Antibody variants against a Chlamydiota single-stranded DNA-binding protein

The target, single-stranded DNA-binding protein from Chlamydiota: MVALNKVMIAGRLTRKPELRKTPNGASVTDLLIALNREFTTSAGEKQQEVCFVDVVVWGRLAENCTNHLDISSPVLVEGRLQLDVWEGKEGDKRCKLRVAAERVQFLEKLDRKNSQEENDALAESYVLN

The starting Fv, with heavy (HC) and light (LC) chains each numbered sequentially: VH: EVQLVQSGAEVKKPGESLKISCKGSGYTPDIYGIAWVRQMPGKGLEWMGMILPELDIIRYSPSFQGQVTISADKSITTAYLQWSSLKASDTAMYYCARAEPDKELALQYWGQGTLVTVSS VL: DIVMTQTPLSSPVTLGQPASISCRSSQSLLNWNGDYALSWLQQRPGQPPRLLIYKGDERFSGVPDRFSGSGAGTDFTLKISRVEAEDVGVYYCMQSLGNRATFGGGTKVEIK

Computed backbone of the complex, before any changes:
């Protein structure tokens, strides 16, 4: 059976993530990540663009993200595409591809004020499977 | 609160250079864009381009590519619009506006405008 | 680039009556994240523009609820349910898909 759905993206948060709770008490947060792309036009000019990607994060990973990430934090996200479909106010069919995170690696440089033990603990905590 | 304050009105002759500024204050440290918008006398709005200073990204409208230079100084939260050689047709009101990524780059905050007059 | 066509060019309205402004794009403004990259701006005489609506139908904070946005795909509408004297000005739609934007030509709303 052929079924592969895997996404890897790296970028920077556009805002501080906020933790939410579902009615069942599950933790969830959304990350809006800016992804830069450089390309060359047919006329030979170098150009840049940005893609803003919505990432949904659940559970303890969501709690970790909201506790440790802030505006401009660099992250590597591994996850899967998730299609959400709904009906808009006009009765129109709407859909949204978002990334459902399976891993989030925090790429932020360690604070020079922190102890070596704290820095090691943070690095270990952020490299998860 | 977020505010954008632009440099004052300019009266110039054709061929002169000009650099106008847009200074932001009250920012949270968000990823954002600063767009420049031209309005010629009695005319509508024209999007000239945008800079996202934290990402080092500049995007120009095709009509303005090569005609102006957009830049920013992050240390003082200031964006710039420059001409190397002004033309009489550059006479217009120029606005800066802050583009919000979480609102699909809608232009949420606007400067007061800088009137540029270029005449012989 | 995406062409934005606004109608009407001028909308004289009796005070207290509704106004409706149409904006059509040359291609769908639906972003892959499910939001429309379409906003509405108001420019009162002698003032900078201000944001009214973003994402096609989201009213910006502080904008009176007599302003509403609607539409999908390529066709969008700004409605003013009851025009007041302070609503005189020029209204612009703007698309912002692809990190580049274009404005519609503008619609002048005035009291007749």

All structures and binding effects here are computed predictions, not measurements.

1. Does LC N99Q, replacing a CDR-L3 asparagine that touches target E49 and V50 and hydrogen-bonds to V50's backbone, hold on as well as the start? Yes, about as well in the prediction, so the start remains the incumbent. Glutamine loses E49 but keeps both V50 interactions, probably because it offers the same amide.

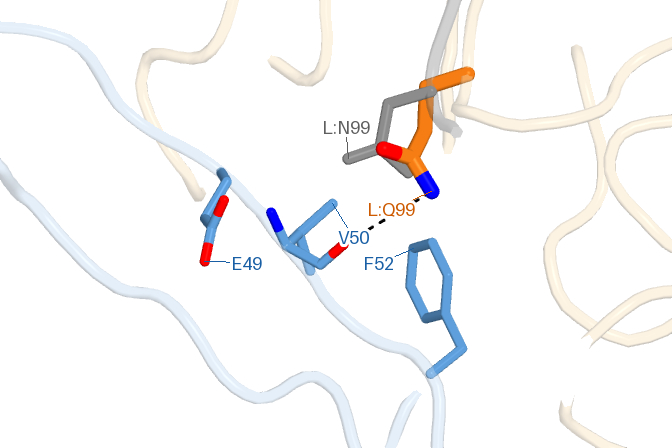
LC N99Q near target E49, V50 and F52, with the old side chain gray, the new orange and the target blue. These views use one predicted model apiece and draw its polar contacts as dashes; the discussion ignores those that don't recur across predictions.

2. Any binding benefit from HC L105K + LC G34V, where the CDR-H3 leucine grazes target F52 and the CDR-L1 glycine's backbone hydrogen-bonds to target R94? None. The pair is a large predicted liability. No reliable pose emerges, so contacts cannot show which substitution is responsible.

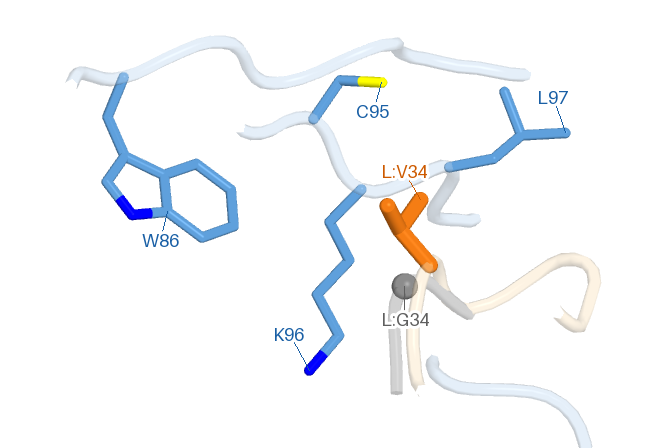
LC G34V near target W86, C95, K96 and L97.

3. Should I prioritize HC D30T+D56E, replacing aspartates that brush target T14 and I71 from CDR-H1, and target Q48 from CDR-H2? Yes, predicted binding rises, and this becomes the incumbent. Threonine rests against target R15, while glutamate still only brushes Q48. The new packing may help, though neither substitution is tested alone.

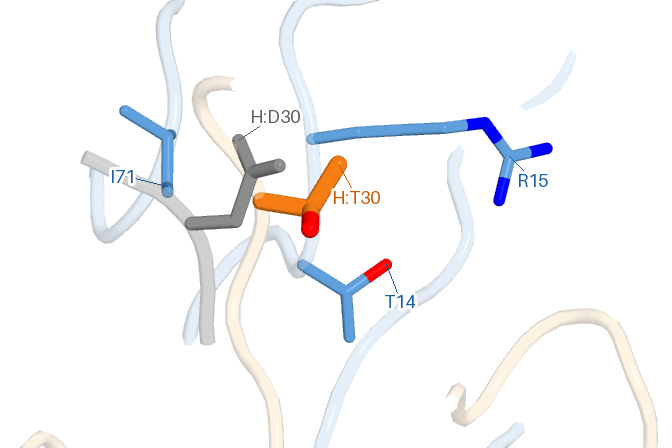
HC D30T near target T14, R15 and I71.

4. In CDR-H2, HC E54 hydrogen-bonds to target S72, while HC R59 bonds to target Q48's backbone and touches E49. How does HC E54N+R59E affect the thermodynamic favourability of binding? It goes down sharply in the model. Both hydrogen bonds vanish, and the new glutamate may also repel target E49.

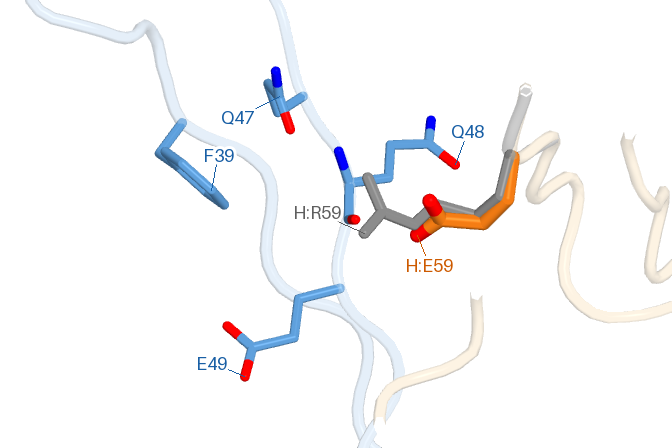
HC R59E near target F39, Q47, Q48 and E49.

5. HC I31 in CDR-H1 touches target T14 and I71 and pairs backbones with T14, while LC W32 in CDR-L1 touches target C51. Would ordering HC I31V + LC W32Y give me a better binder? No, a predicted equivalent, so the incumbent stays. Valine, also beta-branched, preserves the isoleucine's contacts. Tyrosine trades C51 for a backbone hydrogen bond with target L97, perhaps an even exchange.

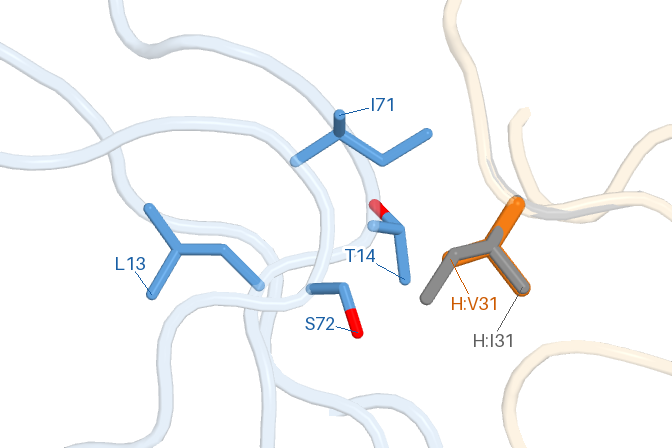
HC I31V near target L13, T14, I71 and S72.

6. Gain, loss or no change from HC L105Y, whose leucine now lies against target F52? A predicted loss. Tyrosine still meets F52, but HC L55 loses target V50. Despite new hydrogen bonds elsewhere, the larger ring may disturb the fit.

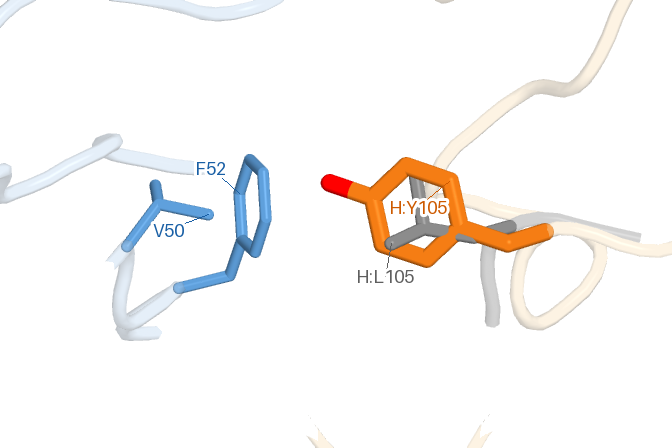
HC L105Y near target V50 and F52.

7. Does HC P101Y, replacing a CDR-H3 proline that rests on target F52, hold on as well as before? No, it is predicted to hold less well. Tyrosine reaches target L32 as well as F52, but the extra contact may not repay the loss of proline's rigidity.

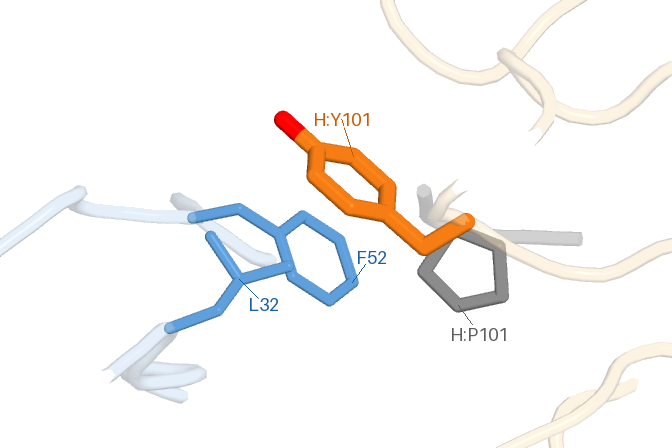
HC P101Y near target L32 and F52.

8. Any benefit from HC I31Q + LC G34V, where isoleucine engages target T14 and I71 and glycine skims target C95 and K96? None. Predicted binding is far worse, with no dependable pose. LC G34V is shared with round 2, suggesting that valine fits poorly here, but it is never tested alone.

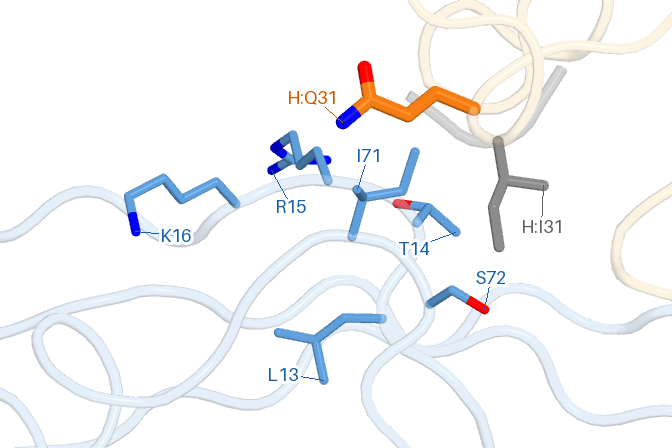
HC I31Q, overlaid on the earlier design's pose, near target L13, T14, R15, K16, I71 and S72.

9. Should I prioritize HC P29D, at a CDR-H1 proline only loosely touching target T14, R15, K16 and I71? Yes, predicted binding rises, making this the incumbent. Aspartate forms a salt bridge with target R15, and HC T30 gains a hydrogen bond to target T14's backbone. Charge pairing and a better-seated loop probably both help.

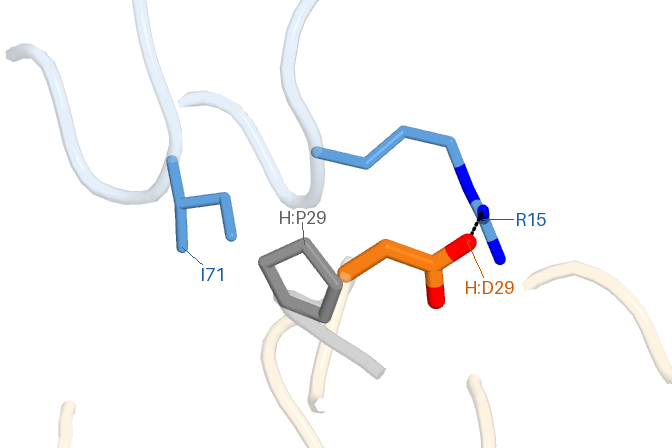
HC P29D near target R15 and I71.

10. HC T28 in CDR-H1 grazes target I71, and HC P101 now contacts target T14 and F52. What does HC T28F+P101Q do to the favourability of binding? It goes down in the prediction. Phenylalanine finds no lasting partner, and glutamine keeps only F52. Losing proline may again matter, though the two effects are not separated.

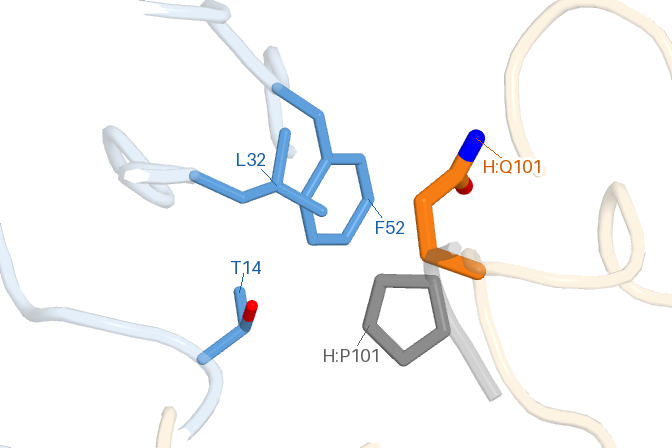
HC P101Q near target T14, L32 and F52.

11. Would ordering HC T30D+P101E, replacing that same proline and the threonine engaging target T14 and R15, give me a better binder? No, it is predicted to be far worse. Aspartate makes no stable contact. Glutamate touches target L32 and forms a salt bridge with R15, but HC D29 loses its own. The clustered acids may compete for one arginine.

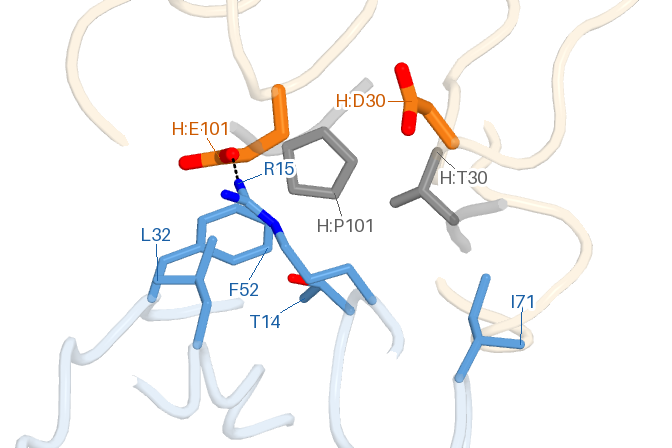
HC T30D+P101E near target T14, R15, L32, F52 and I71.

12. Gain, loss or no change from HC R59I + LC W32Y, where arginine engages target Q48 and E49 and tryptophan now lies against target V53 and L97? A predicted gain, and a new incumbent. Isoleucine only skims target Q48 to V50, while tyrosine touches target C95 and pairs backbones with L97. New packing elsewhere, on target R12, D92 and R94, may explain the gain, which cannot be assigned to either substitution alone.

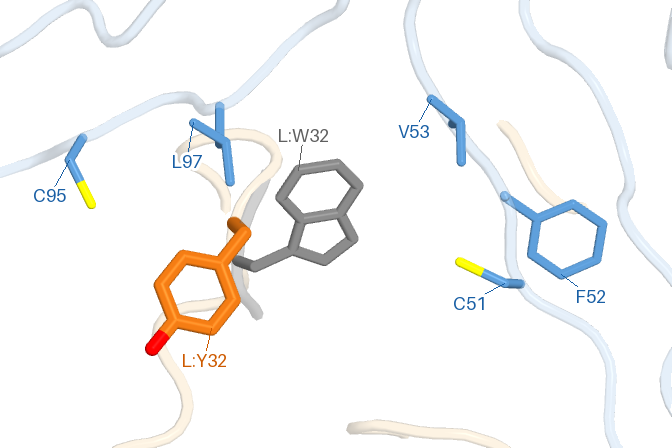
LC W32Y near target C51, F52, V53, C95 and L97.

13. Does HC I59M, replacing the isoleucine that skims target Q48 to V50, hold on as well as before? Yes, about as well in the model, and the incumbent stays. Methionine makes the same glancing contacts, suggesting that exact hydrophobic shape matters little here.

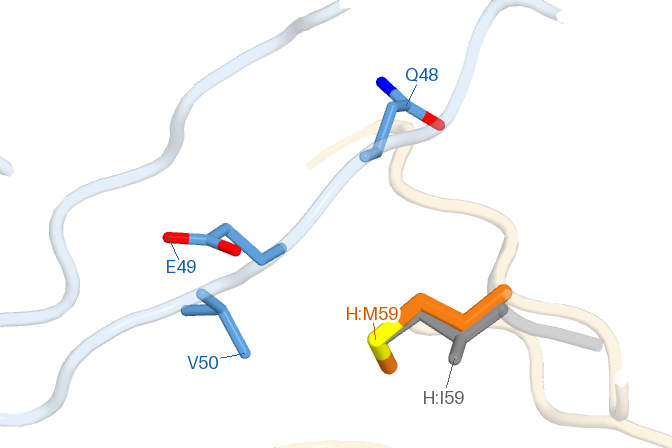
HC I59M near target Q48, E49 and V50.

14. Any binding benefit from LC Y32S, at the tyrosine meeting target C95 and L97? No predicted benefit and no harm, so tyrosine stays. Serine loses C95 but keeps the backbone bond with L97, and LC N33 gains a hydrogen bond to target K96. The ring appears dispensable.

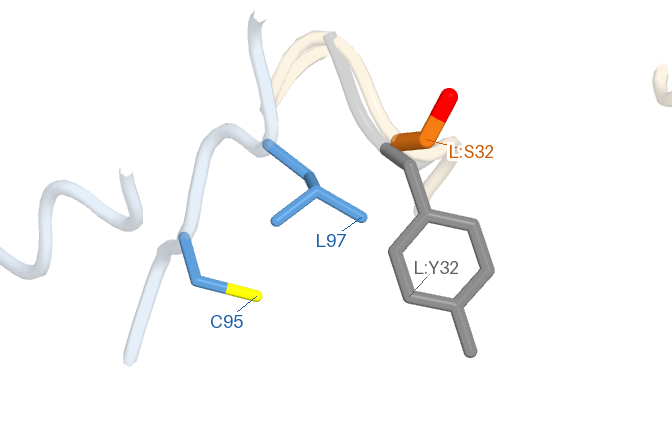
LC Y32S near target C95 and L97.

15. Should I prioritize HC T30Y+I57Y, where threonine engages target T14 and R15 and the CDR-H2 isoleucine sits against target N36, Q48 and V50? No, predicted binding falls steeply. HC Y30 turns to target I71 and S72, while HC Y57 contacts target Q48 to V50 but loses N36. Hydrogen bonds from HC I31 and E54 to the target also disappear, suggesting that the added bulk displaces the loops.

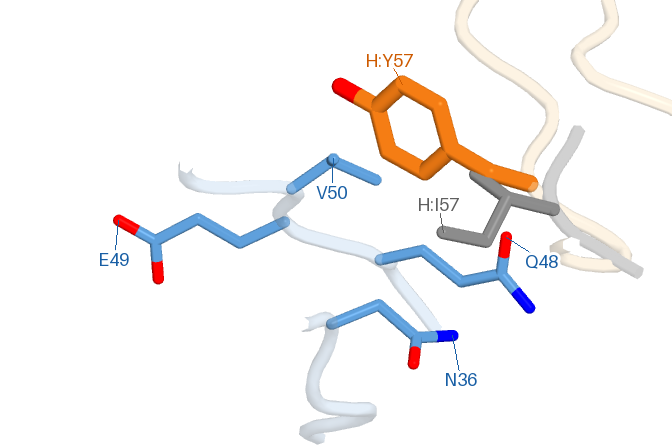
HC I57Y near target N36, Q48, E49 and V50.

16. How is the favourability of binding affected by LC N99Y, replacing the asparagine against target E49 and V50? It is predicted to go down. Tyrosine keeps E49 but loses both the packing and the hydrogen bond with V50. Glutamine kept both in round 1, so an amide probably suits this exposed backbone.

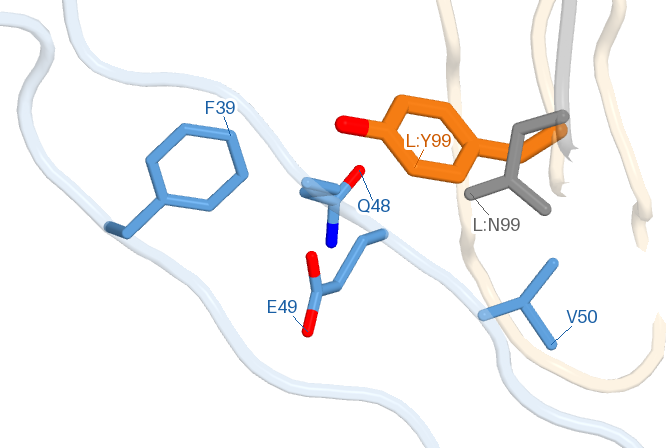
LC N99Y near target F39, Q48, E49 and V50.

The best design comes from round 12, carries HC P29D+D30T+D56E+R59I + LC W32Y, and is predicted to bind far better than the start: VH: EVQLVQSGAEVKKPGESLKISCKGSGYTDTIYGIAWVRQMPGKGLEWMGMILPELEIIIYSPSFQGQVTISADKSITTAYLQWSSLKASDTAMYYCARAEPDKELALQYWGQGTLVTVSS VL: DIVMTQTPLSSPVTLGQPASISCRSSQSLLNYNGDYALSWLQQRPGQPPRLLIYKGDERFSGVPDRFSGSGAGTDFTLKISRVEAEDVGVYYCMQSLGNRATFGGGTKVEIK

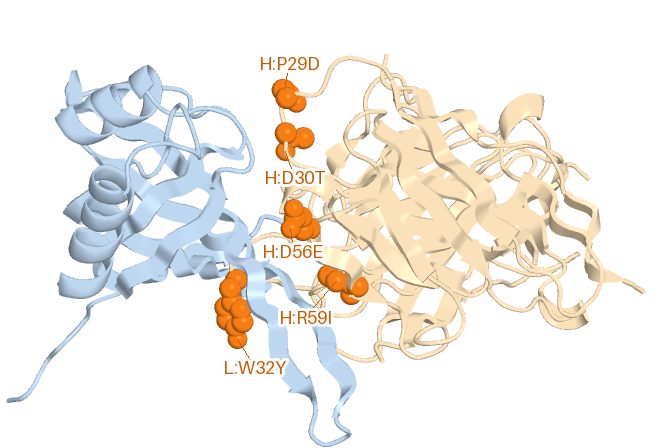
The final complex, with the target pale blue, the binder pale orange and side chains that differ from the start as orange spheres.

What does this target want from a binder? Around target T14 and R15, the predictions favour aspartate at HC 29, threonine at HC 30 and a beta-branched residue at HC 31, with HC E100 and D102 also pairing with R15. Against target F52, they favour proline at HC 101 and leucine at HC 105. Target V50 is met by isoleucine at HC 57 and an amide at LC 99, and target S72 by HC E54. HC 59 accepts isoleucine or methionine. Along target R94 to L97, CDR-L1 makes backbone hydrogen bonds, with tyrosine or serine at LC 32 and glycine at LC 34.

The predictions disfavour tyrosine at HC 101, HC 105 and LC 99. On the less certain evidence of paired substitutions, they also argue against valine at LC 34, tyrosines at HC 30 and 57, and acids at HC 30, 59 and 101.